Researcher: The target is the RNA polymerase sigma factor 70 region 4 type 2 domain-containing protein from Myxococcota.

Target sequence: MSRTSMAEPSSSIFRERIEAVSGSIWRCLRRFGVPSNDVEDCFQSVLLQLHARWDTLGRLPVEELRKYACAVAIGVARAAARSRERAERGSYDLPDDLVARGTPESVAEQNEERAQLDAVLATLTDERREVFVLYELEGLTGAEIAELLGVPAGTVASRLRRARADFEAAVARSLAKSRRTRP

Starting minibinder: MPKDKNPPKDLRPGLDIKNYLEYRKKRAEEAIKKGDPKAKEELEAIKEIEEIQKLSEKEKKEKLKKFLKKYRKTNAIIYLIADQIYDELFNR

The two are predicted to dock like this:
């Protein structure tokens, strides 16, 4: 085996590997409610975290890299949401329900028709939405989620059960609302 | 910070729909063995999506829209699967 080619990933190799998983990163950020104006910055934050560990991550099969990048992307989205919430409180504050409305409002105004699934996902708690997106949308097993997030497998299973129930209820509410507001 | 960051087209390889559907089928088959009453419907729905994937782009779009409408009230997880695939194919 050539030790040189296996020991030193380059920046061009990094870009090629990121291109292979970029769709999953974008999808996770969108599914976790990152506004369009913030998505490029969040994507850049994901890249910085992946690059910081590239000696390990750069050797993974592409599907394993994708799954890791999904978990990182959701963590970045959660941190950005907390940071955005603090900044809004630091200016003249809206009532707490208006802060939540501000986040769905900006998504709804820009992508109302295509954002219906995202709006439903936004009704889940962060921990439940995280495991739900990874399990149902990105195709990770419960064991993979437990390993990546550092939580017990039983906790993942419990969160998934509750997330599925929450999601089903939110879809039903969305259908009832659509009937009442249909032109 | 440069505003001319290339459009993310080169950075969007997308969902591997075939691999995703194969994974979901395997999950549904295991759930059937364990007696999950919803797993049989999920497996049949996944197989229907696989047949839709073989169609032309126009027919695929029309069939996925009908599929979404069919499941919106009756099976939220099947709706979610189909909605994700629709977005990957048509809302990029």
């Amino acid at each position: 085996m050539s030790r040189t080619s296996m020991a030193e990933p380059s920046s061009s190799i990094f870009r090629e590997r990121i291109e292979a998983v970029s769709g999953s990163i974008w999808r996770c950020l969108r599914r976790f409610g990152v506004p369009s104006n913030d998505v490029e910055d969040c994507f850049q934050s994901v890249l910085l975290q992946l690059h910081a560990r590239w000696d390990t991550l750069g050797r993974l099969p592409v599907e394993e890299l994708r799954k890791y990048a999904c978990a990182v992307a959701i963590g970045v989205a959660r941190a950005a949401a907390r940071s955005r919430e603090r900044a809004e409180r630091g200016s003249y504050d809206l009532p707490d329900d208006l802060v939540a409305r501000g986040t769905p409002e900006s998504v709804a105004e820009q992508n109302e028709e295509r954002a219906q699934l995202d709006a439903v996902l936004a009704t889940l708690t962060d921990e439940r939405r995280e495991v739900f997106v990874l399990y149902e949308l990105e195709g990770l097993t419960g064991a993979e989620i437990a390993e990546l997030l550092g939580v017990p497998a039983g906790t993942v299973a419990s969160r998934l059960r509750r997330a599925r129930a929450d999601f089903e209820a939110a879809v039903a509410r969305s259908l009832a609302k659509s009937r009442r507001t249909r032109p | 910070m440069p505003k001319d960051k290339n459009p993310p087209k080169d950075l969007r390889p997308g969902l591997d729909i075939k691999n995703y559907l194969e994974y979901r089928k395997k999950r549904a088959e295991e759930a059937i063995k364990k007696g999950d009453p919803k797993a049989k419907e999920e497996l049949e729905a996944i197989k229907e999506i696989e047949e839709i994937q073989k169609l032309s782009e126009k027919e695929k779009k029309e069939k996925l829209k009908k599929f979404l409408k069919k499941y919106r009230k009756t099976n939220a997880i099947i709706y979610l699967i189909a909605d994700q695939i629709y977005d990957e194919l048509f809302n990029r």

All structures and binding effects here are computational predictions, not measurements.

Should I expect the binder change R27E to leave binding intact, or alter it?

Modeller: Alter it, much for the worse, as predicted. In helix 1, binder R27 rests against target Y135, hydrogen-bonds to its side chain and backbone, and forms a salt bridge with target E136. The mutant has no reliable bound arrangement, plausibly because glutamate gives up those bonds and brings negative charge toward E136.

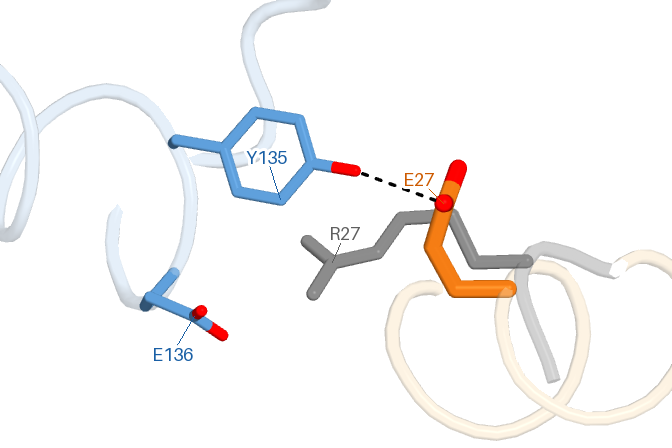
R27E beside target Y135 and E136, with the old side chain gray, the new one orange and target residues blue. Throughout, dashed lines are the polar contacts of just the one model drawn; the discussion ignores those that don't recur across predictions.

Researcher: Is Y20I a gain or a loss?

Modeller: A predicted loss. Binder Y20, also in helix 1, hydrogen-bonds to the backbone of target E136 and lies against target L137. Isoleucine lacks the hydroxyl and only grazes L137. The binder shifts, and its R27 trades the E136 salt bridge for a hydrogen bond to target L140's backbone.

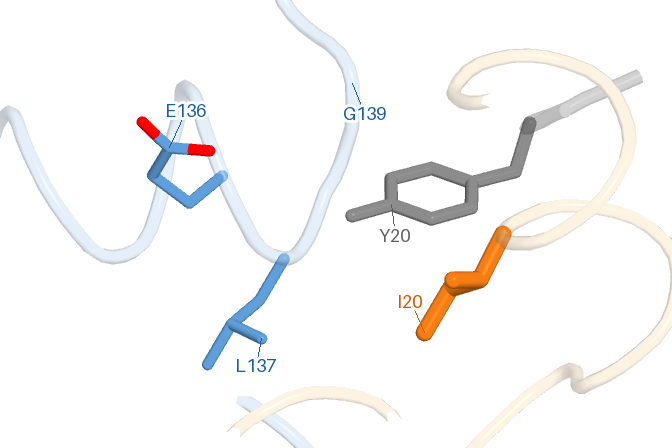
Y20I with target E136, L137 and G139.

Researcher: Does binding survive R27V intact?

Modeller: No, predicted binding weakens. Valine touches target Y135 and G139 but loses arginine's hydrogen bonds and salt bridge, and the binder shifts, rearranging its loop contacts. Both replacements suggest that this position needs arginine's polar interactions.

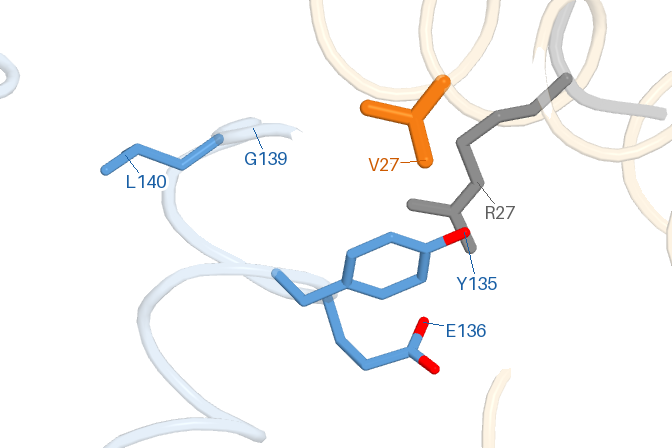
R27V with target Y135, E136, G139 and L140.

Researcher: True or false: with E42L, the binder no longer binds as well as the incumbent, still the starting design.

Modeller: True, it is predicted to bind far less well. Binder E42, in helix 2, only brushes target R164, and leucine makes no lasting contact. Binder P13 also loses target E19, and binder I77 loses R164. Charge attraction to R164 may matter, but the contacts hardly explain so large a loss.

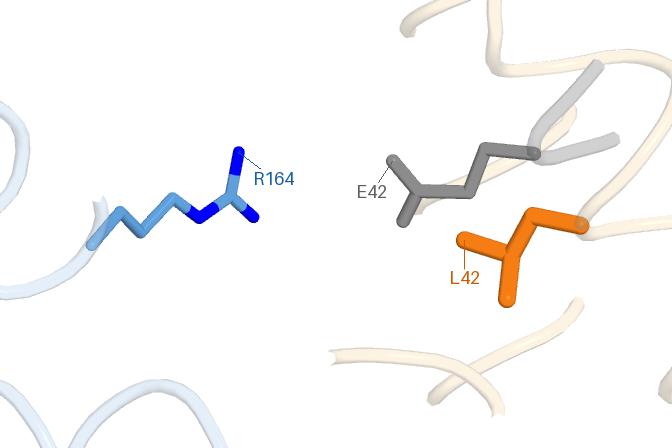
E42L with target R164.

Researcher: Would the P13S mutant bind less well than the incumbent?

Modeller: No, it is expected to bind better, and P13S is carried forward. In the binder's N-terminal loop, proline sits against target E19, A20 and S22, whereas serine merely skims target G23 and R27. The contacts do not account for the gain, though a freer backbone might help the loop settle.

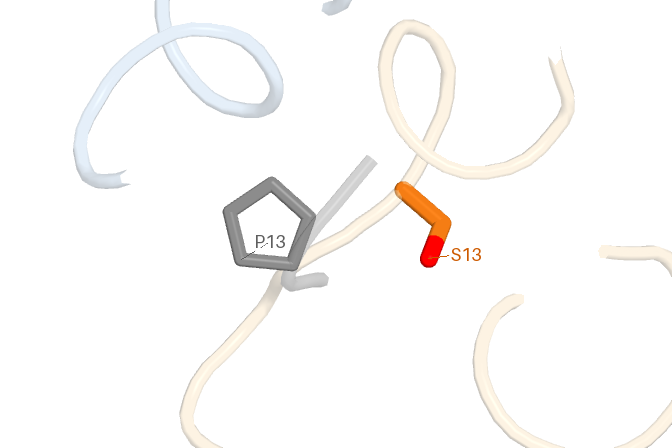
P13S, with the old binder laid onto the new pose.

Researcher: Does D83E bring stronger binding than this new incumbent?

Modeller: No, modelled binding is about equal, so D83 stays. In helix 4, aspartate contacts target L117. The longer glutamate keeps that, reaches target E113 and hydrogen-bonds to target R114's backbone, without evident benefit.

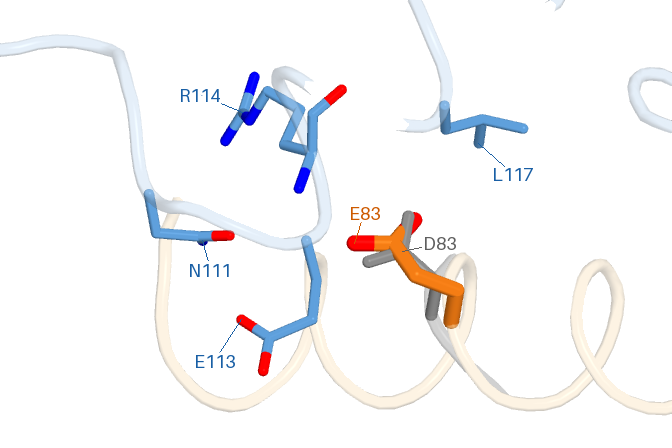
D83E with target N111, E113, R114 and L117.

Researcher: Should I expect L15I to preserve binding, or alter it?

Modeller: Alter it, for the worse, in the prediction. The binder's loop residue L15 leans on target R27, while isoleucine finds no stable partner. The binder moves, and its R12 loses target W26. Branching nearer the backbone may fit this loop poorly.

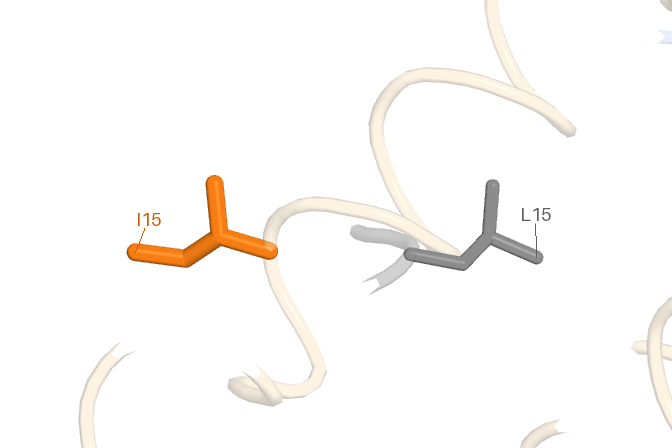
L15I, with the old binder superimposed on the new pose.

Researcher: In your view, is N6Y a gain or a loss?

Modeller: Seemingly neither; it is a predicted wash and is not kept. Binder N6 scarcely reaches target E40, while the larger tyrosine lies against it. Next along the loop, binder P7 swaps target W26 for S22.

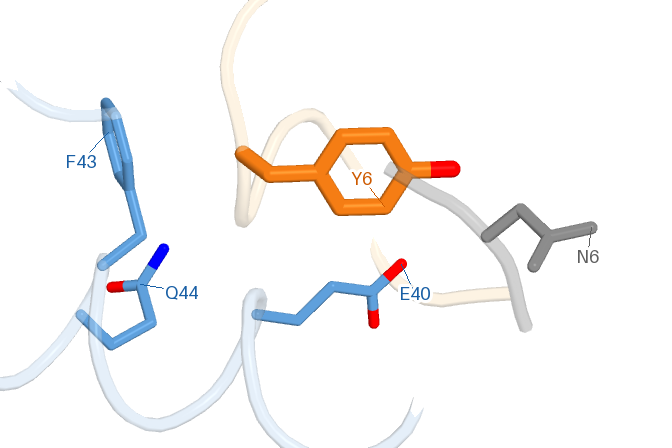
N6Y with target E40, F43 and Q44, the old binder laid onto the new pose.

Researcher: Does binding survive Y79W intact?

Modeller: Yes, and it is predicted to improve. In helix 4, tyrosine contacts target L117, while tryptophan spans target L117, F167 and V171. The larger ring probably covers this hydrophobic patch better, outweighing a lost salt bridge between binder D87 and target R114. Y79W joins P13S in the incumbent.

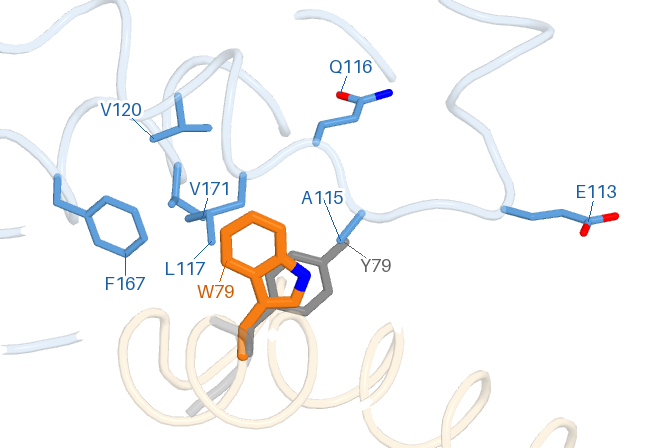
Y79W with target residues including L117, V120, F167 and V171.

Researcher: True or false: E88Y leaves the binder weaker than the incumbent.

Modeller: False; computed binding is about as good. Neither side chain at this helix 4 position engages the target consistently, which probably explains the indifference. E88 stays.

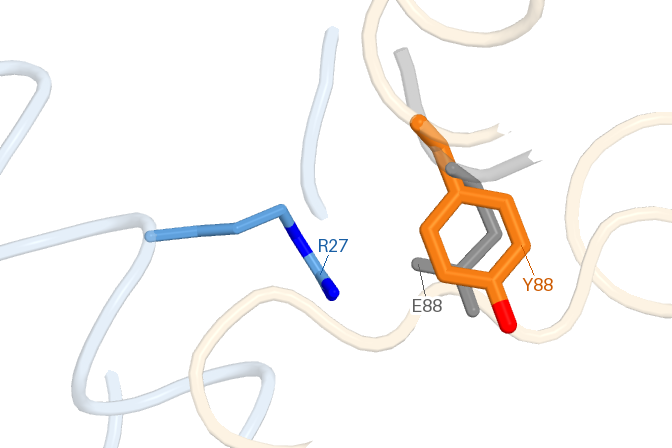
E88Y with target R27.

Researcher: Would the Q84E mutant bind less well?

Modeller: Yes, less well, by prediction. Binder Q84, in helix 4, touches target L137 and hydrogen-bonds to its backbone. Glutamate instead forms salt bridges with target R27 and R31, but sits near the negative target E138. The new bridges apparently cannot repay that repulsion and the lost hold on L137.

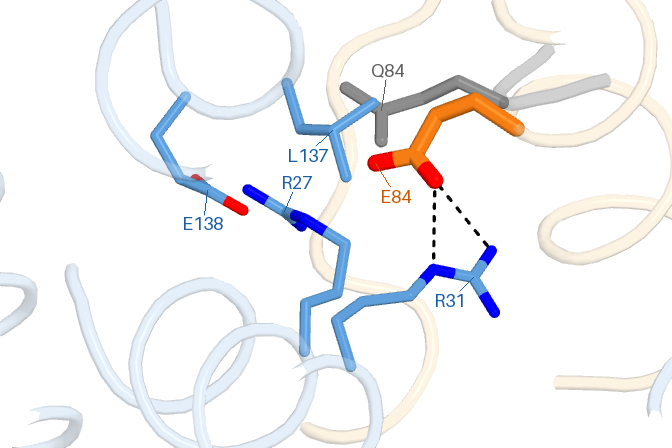
Q84E with target R27, R31, L137 and E138.

Researcher: Does A76P bring stronger binding?

Modeller: No, predicted binding matches the incumbent's, and A76 stays. Alanine and proline both nestle against target F167, E168 and V171. Proline often disrupts helices, but may be tolerated this early in helix 4.

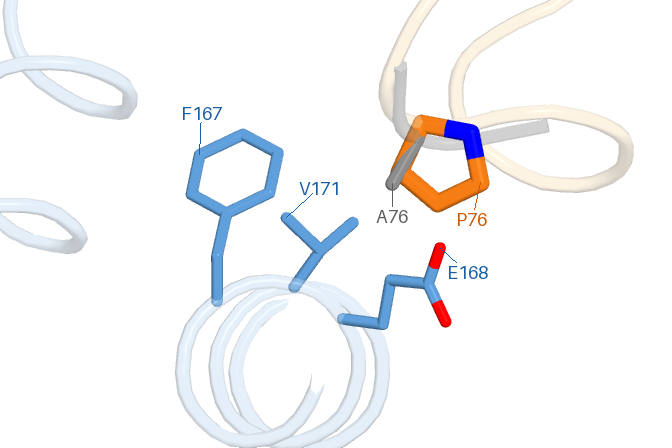
A76P with target F167, E168 and V171.

Researcher: Should I expect L11Y to leave binding intact, or alter it?

Modeller: Leave it intact, as modelled. The backbone of binder L11 hydrogen-bonds to target S22. With tyrosine, it bonds to target G23's backbone instead, and the residue meets target W26, V39 and F43. Binder P7 and P8 gain contacts too, yet the loop's broader footprint brings no clear advantage, so L11 stays.

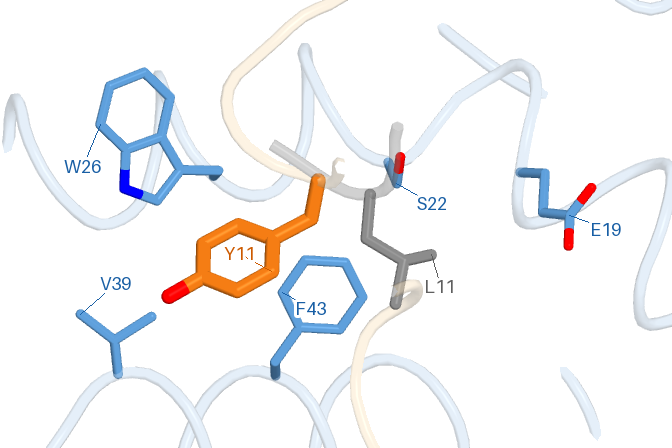
L11Y with target E19, S22, W26, V39 and F43.

Researcher: Is R72Q a gain or a loss for binding?

Modeller: A loss, the predictions suggest. From helix 3, binder R72 hydrogen-bonds to target Q116 and S174 and rests on target L175. Glutamine keeps only the L175 contact, probably lacking the reach to bridge the polar partners.

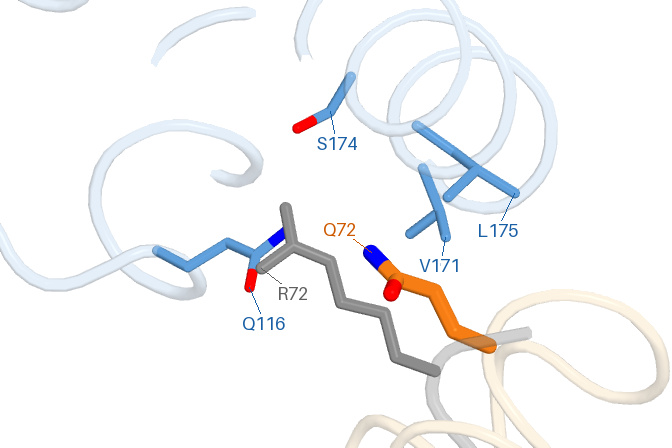
R72Q with target Q116, V171, S174 and L175.

Researcher: Does binding come through Q84L intact?

Modeller: No, it is predicted to weaken. Leucine still touches target L137 but loses the hydrogen bond, although binder S13 gains a backbone bond with target G23. Neither leucine nor charged glutamate has a side-chain donor, which points to glutamine's amide as the useful feature.

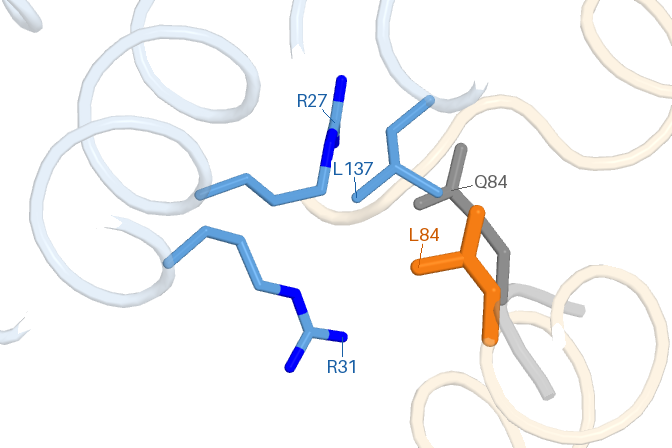
Q84L with target R27, R31 and L137.

Researcher: True or false: with K73Q, binding falls short of the incumbent's.

Modeller: True, modelled binding is weaker. Binder K73, in helix 3, lies along target L175, which glutamine hardly reaches. Binder D87 regains its salt bridge with target R114, but lysine's long hydrocarbon stretch seems to matter more.

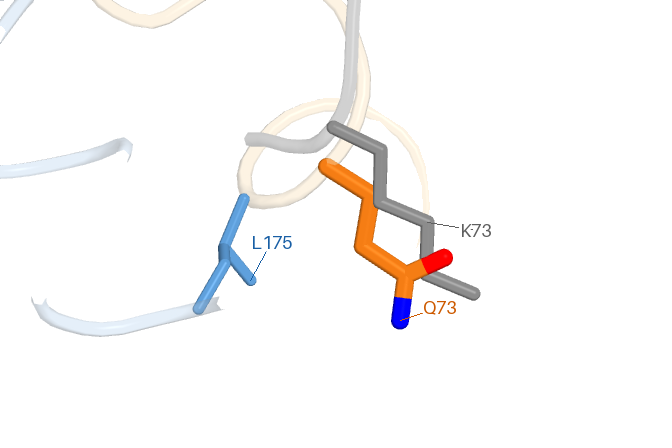
K73Q with target L175.

Researcher: Would the N91S mutant bind less well than the incumbent?

Modeller: No, it is expected to bind about as well, and N91 stays. In the binder's tail, asparagine rests on target R114, while the smaller serine just brushes target Q110 and R114. That contact appears to contribute little.

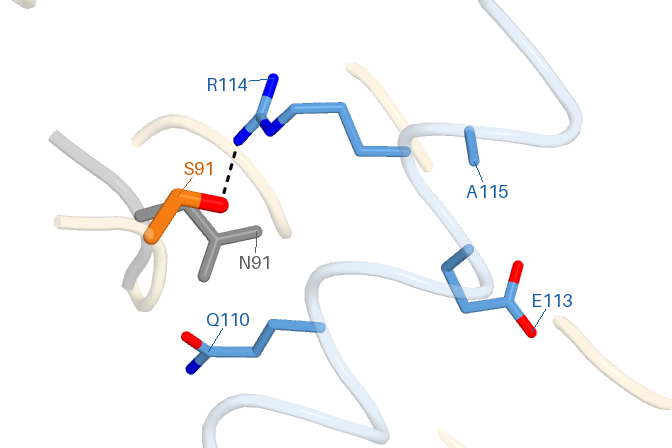
N91S with target Q110, E113, R114 and A115.

Researcher: Which design is best overall?

Modeller: The one carrying P13S and Y79W, predicted to bind far better than the start, with a confidently modelled interface.

Final sequence: MPKDKNPPKDLRSGLDIKNYLEYRKKRAEEAIKKGDPKAKEELEAIKEIEEIQKLSEKEKKEKLKKFLKKYRKTNAIIWLIADQIYDELFNR

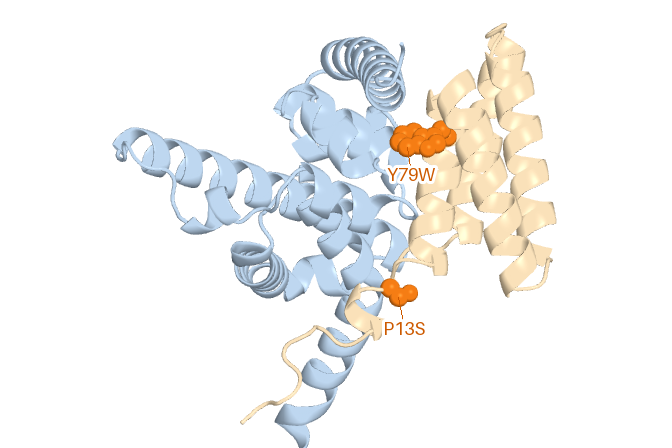
The final complex, with the target pale blue, the binder pale orange and the side chains from P13S and Y79W as orange spheres.

Researcher: What does this target want from a binder?

Modeller: The predictions favor hydrophobic coverage of target L117, F132, L137, F167 and V171. Binder helix 4 supplies it through I77, W79, L80 and a compact residue at 76. They also favor hydrogen-bond donors facing the target backbone from Y135 to L140: binder Y20, Y23, R24, R27 and Q84, with both arginines pairing with target E136.

Long, basic side chains suit binder positions 72 and 73, near target L175. Elsewhere in the binder, the predictions prefer leucine at 15 and, for less clear reasons, serine at 13 and glutamate at 42.

They argue against placing acids at binder 27 or 84, or trading hydrogen-bond donors for aliphatic side chains. Extra contacts at binder 6, 11 or 83 bring no clear predicted gain, so a larger footprint alone is a poor guide.